Student: The target is the bacterial quinol monooxygenase YgiN: MIKLGLLITLEAKPDKEAALEFFLKSALPLAQNEPDTVTWYAFKINSNTFGIFDTFNSEQGRQAHLSGPVAQALIARANELLTKPPLIQNIDIPAYK

The starting nanobody is: DVQLVESGGGLVQPGGSLRLSCAASGFTSSIASMGWFRQAPGKEREFIGAIIVSSGKIYYEVSEKGRFTISRDNSKNTLYLQMNSLRPEDTAVYYCAAALLIGEGDLQDYWGQGTLVTVSS

In silico complex, binder last:
Amino acid sequence: MIKLGLLITLEAKPDKEAALEFFLKSALPLAQNEPDTVTWYAFKINSNTFGIFDTFNSEQGRQAHLSGPVAQALIARANELLTKPPLIQNIDIPAYK
Amino acid sequence: DVQLVESGGGLVQPGGSLRLSCAASGFTSSIASMGWFRQAPGKEREFIGAIIVSSGKIYYEVSEKGRFTISRDNSKNTLYLQMNSLRPEDTAVYYCAAALLIGEGDLQDYWGQGTLVTVSS
């Protein structure tokens, strides 16, 4: 039962837009191997702005994701790829389909 | 040393076809994904499509689905891009990229130097 999510906003550095997009696509297998991450979407808003929306059944699942392999890979390259640290917003999900 | 070498670019008439190749070598870690990008003069580099190696799933930029086909030869670590019904707006330098999982939480990308495709009558 989905209850929680994360909305993560990523702003690519100039010259890093394609690299960030490729990073997000390449991270999919890591996300697929996270047992407590229920859904995971990487999205593109415009040429330099991307994001991740993912969902969890529990706070424990959300915390496991925040310390998991996707988060580790993103943090390791944040200074290389992003103009500023990822914006991470905890969200409650009052309705889903 | 990880190396990606694109080939197969050239001059082609509108409506024609080309097949691009990308040979990957020099890696000691698992390839997580490989993909194709392009950059037209005066434009930003844009995504064409990518394959996730573990599953074989292929993702395309929506506007390019149907004309372009990605495939991979696992035994040779070679990625292909088949381009059909080419148009002048497809003129660009085409880049191959590979993402390698170096270690737990360490996903690094490598890029080729590109191959020029010119579509002109």

Tutor: All structures and binding effects discussed here are computed, not measured.

Student: Numbering sequentially along the nanobody, should I order the Met34Ile, Leu101Val, Gly105Leu mutant? Does it bind better or worse?

Tutor: Far worse, by prediction, with no reliable bound structure. Originally, Met34 grazes target Phe22, Leu101 rests on target Leu30, and Gly105 makes a backbone hydrogen bond with target Ala73. Valine may fall short, or leucine may crowd the glycine's position, but the swaps can't be judged separately.

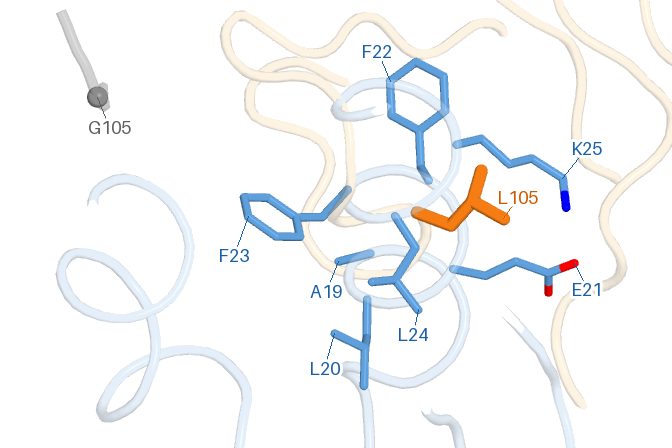
Gly105Leu overlaid on the earlier pose, with the old residue gray, the new one orange and target residues Ala19 to Lys25 blue. Here and below, any dashes link polar atoms that lie close in one sampled model; only those that persist from model to model count as bonds in the text.

Student: Would Ser33Gln, Gly35Val and Ala97Trp hurt the binder's grip?

Tutor: Yes, predicted binding weakens sharply, and no convincing complex forms. Ser33 hydrogen-bonds to target Ser26, while Ala97 lies against target Phe22 and Gly35 brushes it. All three replacements are larger and probably overfill this space.

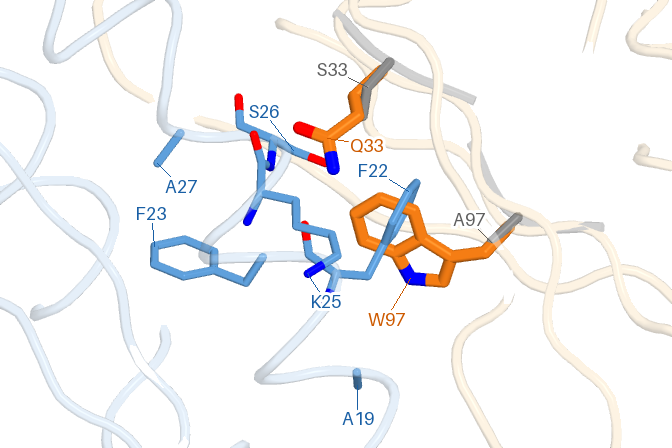
Ser33Gln and Ala97Trp on the earlier pose, with target Phe22 and Ser26.

Student: Summarise what Ser33Thr, Ala98Lys and Gly105Glu do to binding.

Tutor: Greatly reduced binding is expected, with no dependable placement. Ser33 and Gly105 both supply hydrogen bonds that the swaps could disturb, and Ala98, at the edge of target Phe22, becomes long and charged. Any of them could be responsible.

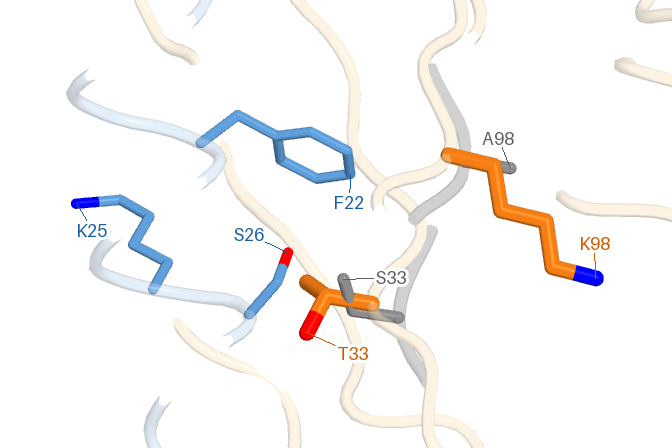
Ser33Thr and Ala98Lys on the earlier pose, with target Phe22, Lys25 and Ser26.

Student: Does Asp106Ser bind better or worse than the starting design?

Tutor: Worse in the model, and its position on the target becomes uncertain. Asp106, in CDR3, has no lasting target contact, so the contacts don't explain the drop.

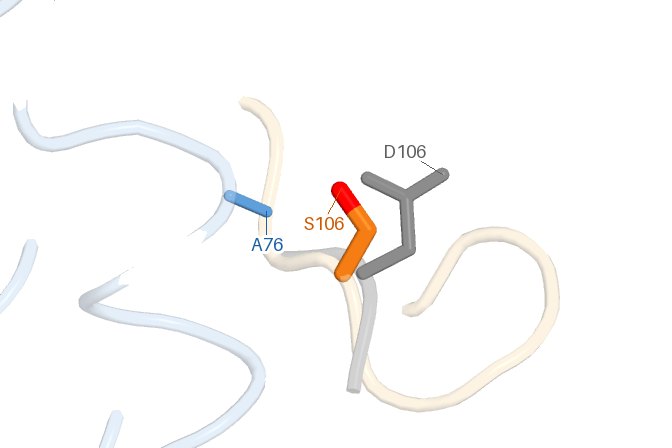
Asp106Ser with target Ala76.

Student: Would Ser54Phe, Tyr59His and Ala97Lys weaken its hold?

Tutor: Yes, computed binding falls steeply, leaving no settled complex. In CDR2, Ser54 skims target Pro29 and Tyr59 leans on target Leu28. Lysine at 97 would bring bulk and charge against target Phe22, though this mutant doesn't isolate that. The starting design remains the current lead.

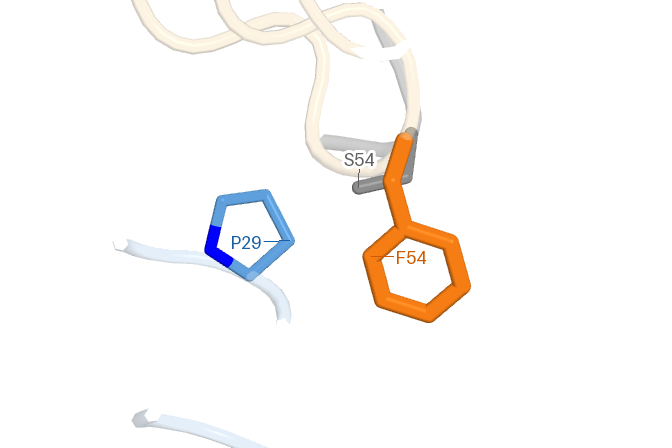
Ser54Phe on the earlier pose, with target Pro29.

Student: What is the consequence of Glu104Pro?

Tutor: Enhanced predicted binding, and this mutant becomes the current lead. Both residues only brush target Gln72, so no new contact accounts for it. Proline restricts the backbone and may steady CDR3 in a useful shape.

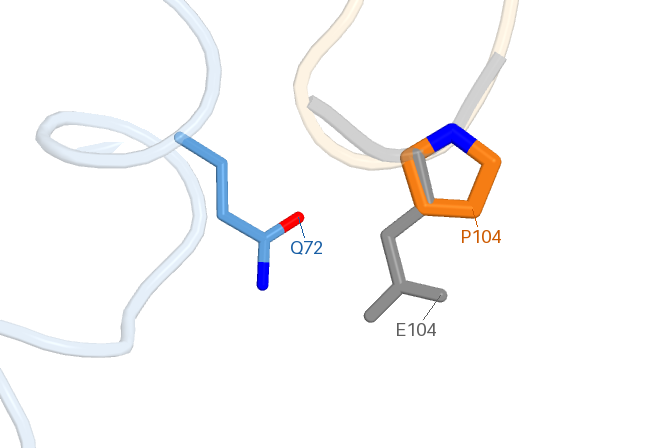
Glu104Pro with target Gln72.

Student: I'm considering Gln108Arg. Is it better or worse than the current lead?

Tutor: Neither: modelled binding is about the same, so the swap isn't kept. Glutamine has only a glancing contact with target Arg77, and arginine makes no steady one, so little seems to be at stake.

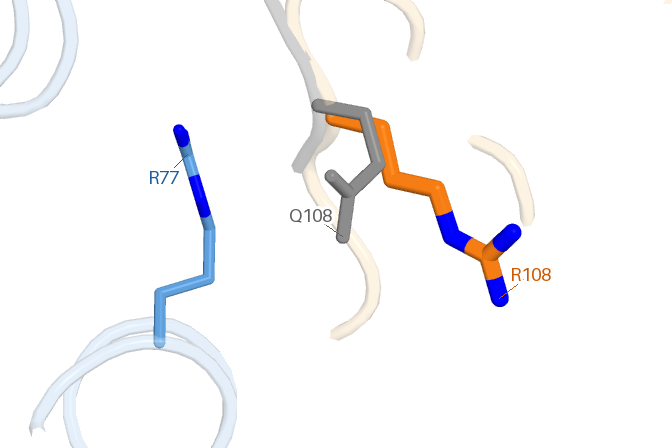
Gln108Arg with target Arg77.

Student: Would Ala97Lys alone hurt the grip?

Tutor: Yes, it is predicted to weaken it severely, with no credible bound arrangement. Alanine's methyl group fits against the ring of target Phe22, where a long, charged side chain probably finds neither room nor enough water.

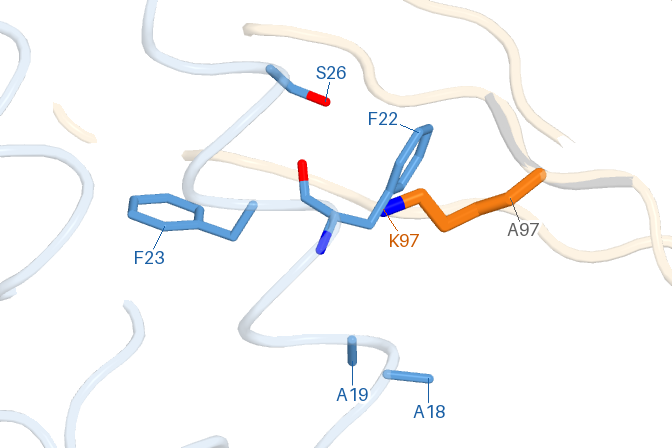
Ala97Lys on the earlier pose, with target Ala19, Phe22 and Phe23.

Student: Sum up Ser33Ala, Ile52Phe and Ser55Gly for me.

Tutor: Stronger computed binding, and all three join the current lead. Ala33 gives up a hydrogen bond but nestles against target Phe22 and Ser26. Residue 52 shifts from target Pro29 to Lys25 and Ser26, where its ring may cover the lysine's hydrocarbon stem. Residue 55 has no steady contact either way.

Elsewhere, binder Ser54 now meets target Pro29 and hydrogen-bonds to Gln32, and binder Glu44 bonds to target Ser47. Two close approaches between acidic residues disappear, as does binder Phe47's contact with target Glu21. The interface seems to resettle, and no single swap can take the credit.

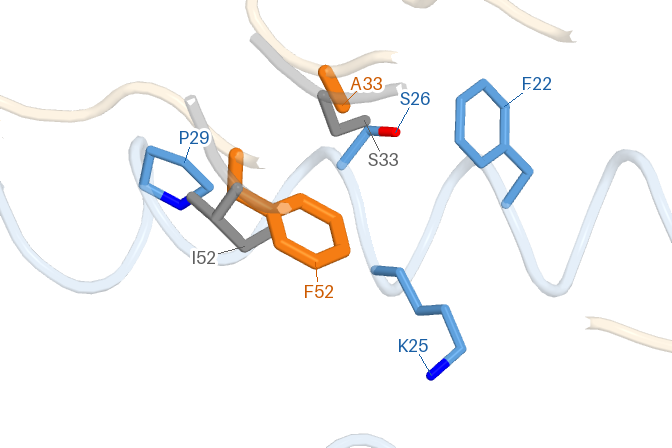
Ser33Ala and Ile52Phe with target Phe22, Lys25, Ser26 and Pro29.

Student: If I order Gly105Tyr, Leu107Tyr and Asp109Trp together, should I expect better or worse binding?

Tutor: Expect far worse, with no trustworthy complex. In the current lead, Leu107 sits against target Phe23, Ser26 and Ala27, and Asp109 touches target Phe22 and forms a salt bridge with Arg77. The swaps remove that charge pair, and three aromatics probably crowd the loop, including Gly105's backbone bond to target Ala73.

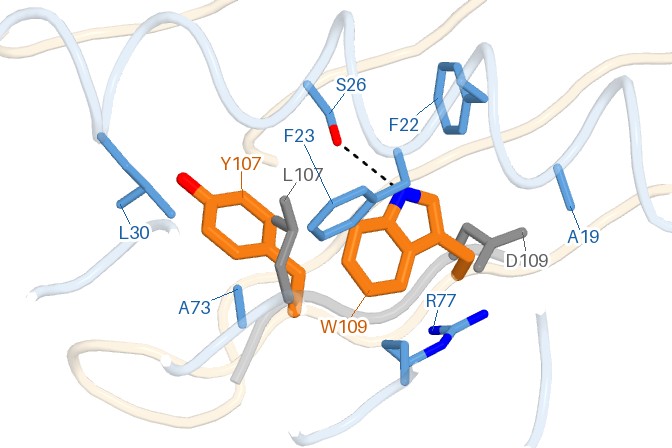
Leu107Tyr and Asp109Trp with target Phe22, Phe23, Ser26 and Arg77.

Student: Would Phe52His, Ser54Asn and Asp106Ser loosen the binder?

Tutor: Yes, predicted binding drops. His52 hydrogen-bonds to the backbone of target Lys25 and contacts Leu28 and Pro29, but Asn54 loses serine's hold on target Pro29 and Gln32. Residue 106 still only grazes target Ala73. Binder Glu44 loses its bond to target Ser47, binder Glu61 loses a salt bridge to target Lys25, and both approach target glutamates. Those costs plausibly outweigh the new bond.

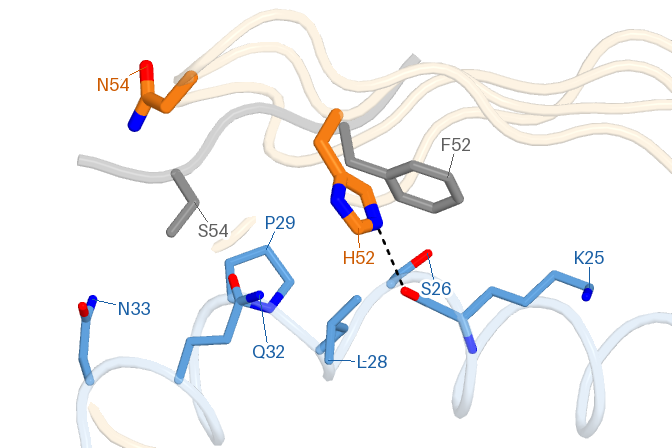
Phe52His and Ser54Asn with target Lys25, Leu28, Pro29 and Gln32.

Student: What does Ala97Tyr mean for binding?

Tutor: A large predicted loss, with no well-defined bound structure. Uncharged tyrosine fares like lysine here, which suggests that size is the shared problem beside target Phe22.

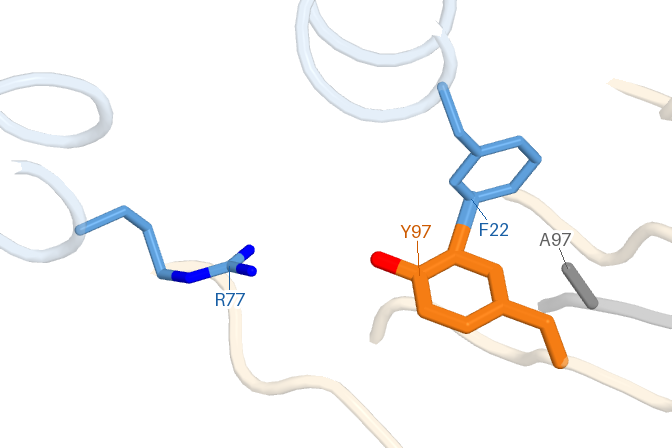
Ala97Tyr with target Phe22 and Arg77.

Student: Is Phe52Glu better or worse than the current lead?

Tutor: Far worse, as modelled. Glutamate touches target Pro29 instead of Lys25 and Ser26, forming no salt bridge with the lysine. Binder Ser54 loses target Pro29 and Gln32, and binder Glu44 loses target Ser47. Binder Glu44 and Glu61 also end up near target Glu17 and Glu21, which probably repel them.

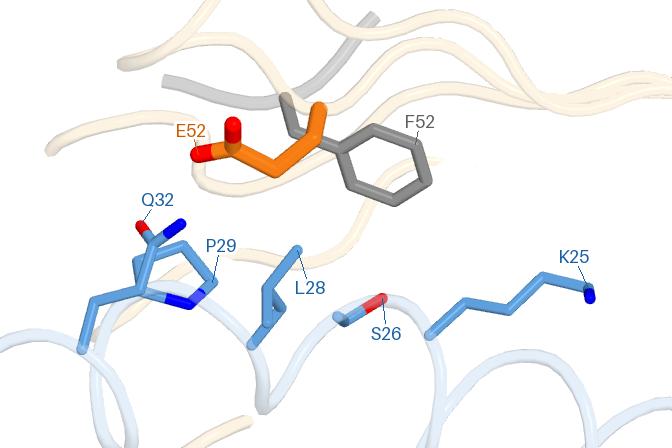
Phe52Glu with target Lys25, Ser26, Pro29 and Gln32.

Student: Would Ala98Val, Asp106Phe and Gln108Asp hurt the grip?

Tutor: No, binding is expected to hold steady, and the current lead stays. Before and after, these positions merely skim target Phe22, Ala73 and Arg77, respectively. Binder Glu44's bond to target Ser47 goes, so it may be dispensable.

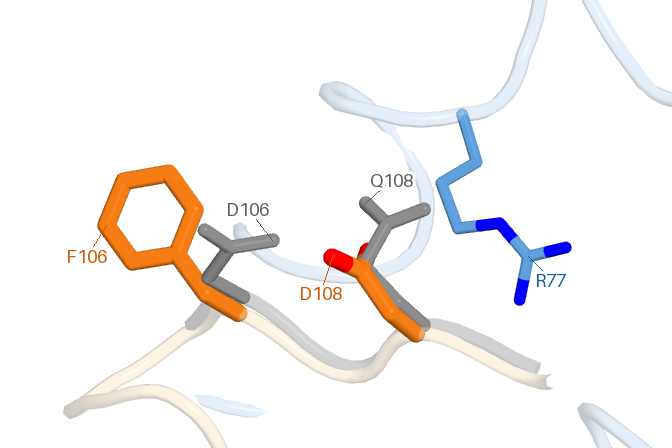
Asp106Phe and Gln108Asp with target Arg77.

Student: Summarise the effect of Ser30Arg, Ala32Leu and Ile102Leu.

Tutor: Improved predicted binding, and all three are carried forward. In CDR1, Ala32 hardly reaches target Ser26, whereas leucine settles onto target Pro29 and Leu30. Arg30 gains a light touch on target Asn33, and residue 102 still has no steady contact. Binder Phe52 loses target Ser26, Gly105 loses its backbone bond, and Asp109 is no longer near target Glu80. Covering the nonpolar patch is a likely benefit, but Leu32 isn't tested alone.

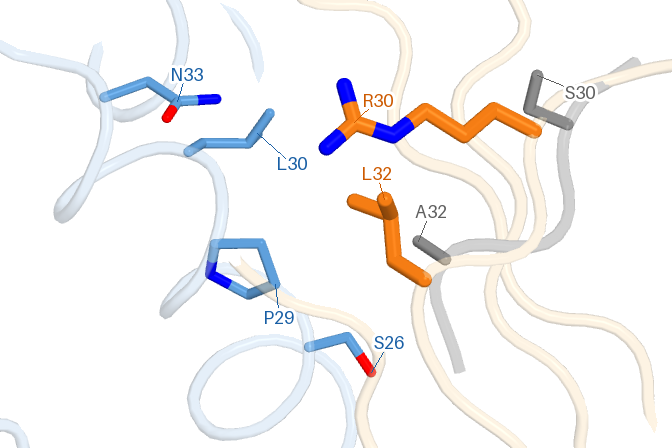
Ala32Leu and Ser30Arg with target Ser26, Pro29, Leu30 and Asn33.

Student: I'm weighing up Leu101Gly. Better or worse?

Tutor: Much worse by prediction, and the binder has no clear placement. Glycine removes the side chain that covers target Leu30, and may also make CDR3 floppier.

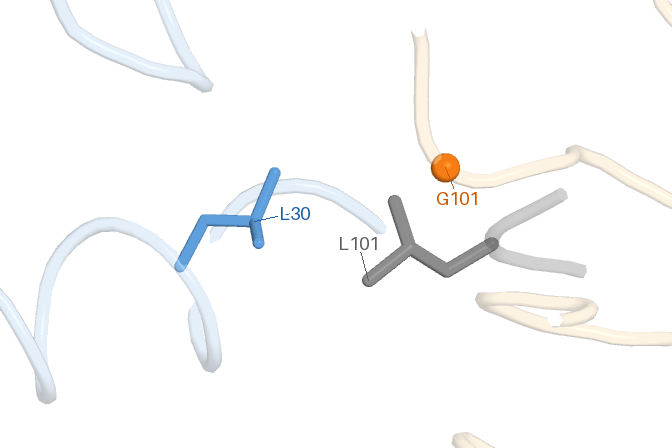
Leu101Gly with target Leu30.

Student: Would Ser54Met, Leu101Thr and Gly105Val weaken binding?

Tutor: Yes, drastically in the model, with no reliable complex. Methionine lacks the hydroxyl serine can offer target Gln32, threonine offers less nonpolar surface to target Leu30, and valine adds bulk where glycine brushes target Pro69, Gln72 and Ala73. Each could contribute.

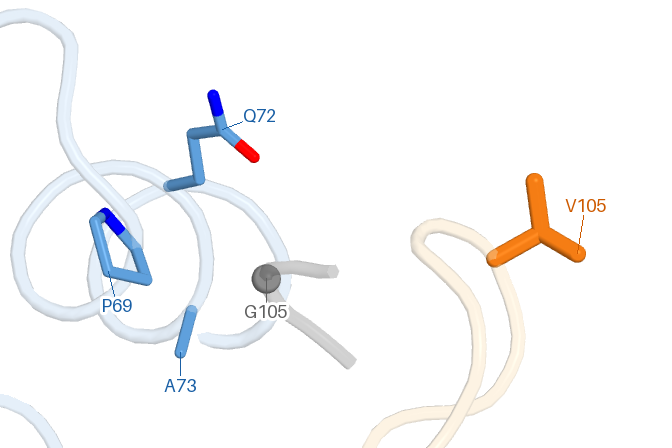
Gly105Val on the earlier pose, with target Pro69, Gln72 and Ala73.

Student: What is the consequence of Gln108Arg in the current lead?

Tutor: Essentially unaltered predicted binding, so glutamine stays. Either residue only grazes target Arg77, consistent with a tolerant position at the rim.

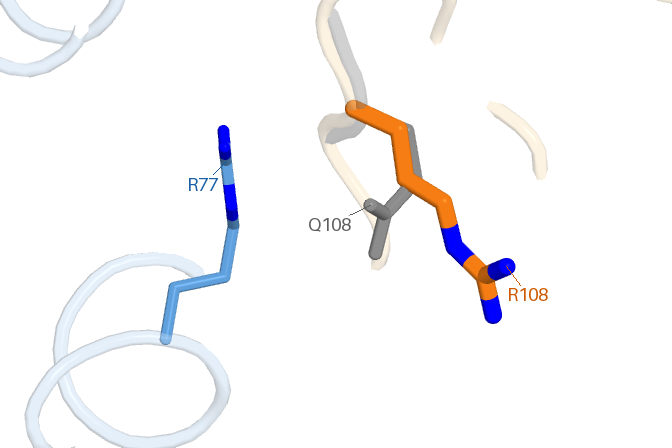
Gln108Arg with target Arg77.

Student: And does Phe52Glu bind better or worse in this background?

Tutor: Worse; computed binding drops. Residue 52 again leaves target Lys25 for Pro29, and binder Ser54 loses its partners. Binder Phe47 gains contact with target Glu21, but binder Glu61 loses its salt bridge to target Lys25. An acid here seems to unsettle neighbouring contacts.

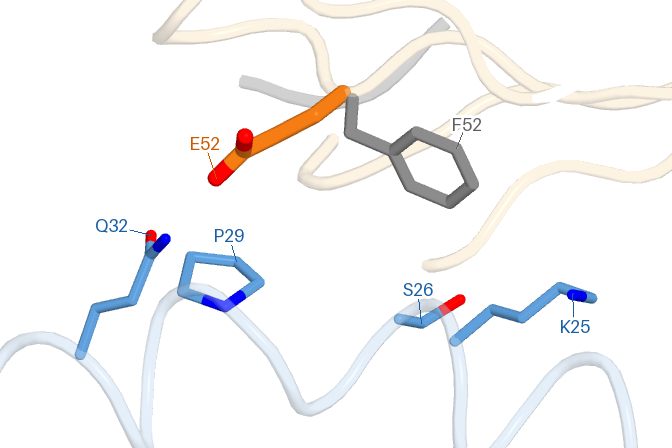
Phe52Glu with target Lys25, Ser26, Pro29 and Gln32.

Student: Which design comes out best overall?

Tutor: The one carrying Ser30Arg, Ala32Leu, Ser33Ala, Ile52Phe, Ser55Gly, Ile102Leu and Glu104Pro. It is predicted to bind far better than the start, with a confidently modelled interface.

Its sequence is: DVQLVESGGGLVQPGGSLRLSCAASGFTSRILAMGWFRQAPGKEREFIGAIFVSGGKIYYEVSEKGRFTISRDNSKNTLYLQMNSLRPEDTAVYYCAAALLLGPGDLQDYWGQGTLVTVSS

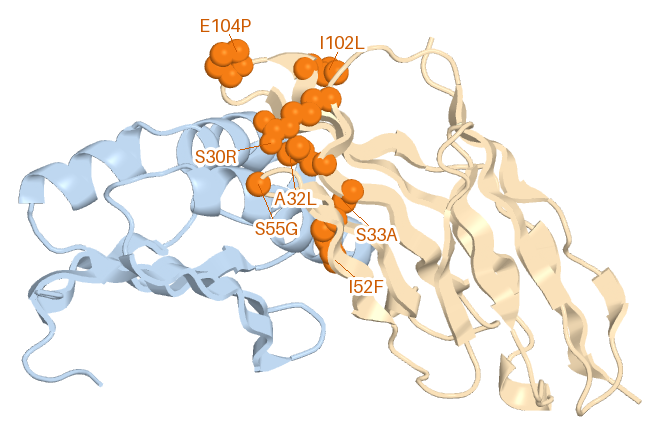
The whole final complex, with the target pale blue, the binder pale orange and side chains that differ from the start as orange spheres.

Student: So what does this target want from a binder?

Tutor: The predictions favor a close, largely nonpolar fit along the target's helical stretch from Ala18 to Leu30. Target Phe22 is central, surrounded by the binder's small Ala33, Ala97 and Ala99 and aromatic Phe37 and Trp111. Binder leucines extend the cover: Leu32 and Leu101 over target Pro29 and Leu30, and Leu107 over target Phe23, Ser26 and Ala27.

Around that core, the favored design meets target Lys25 with the rings of Phe47 and Phe52 and the charge of Glu61. Its Ser54 hydrogen-bonds to target Gln32, and its Asp109 pairs with target Arg77. Proline is favored at binder position 104, perhaps for loop shape, while 108 appears tolerant.

The predictions argue most directly against bulk at binder position 97, glutamate at 52 and stripping the side chain from 101. Keeping Gly105 is also prudent: every mutant replacing it is predicted to bind far worse, although each carries other swaps too.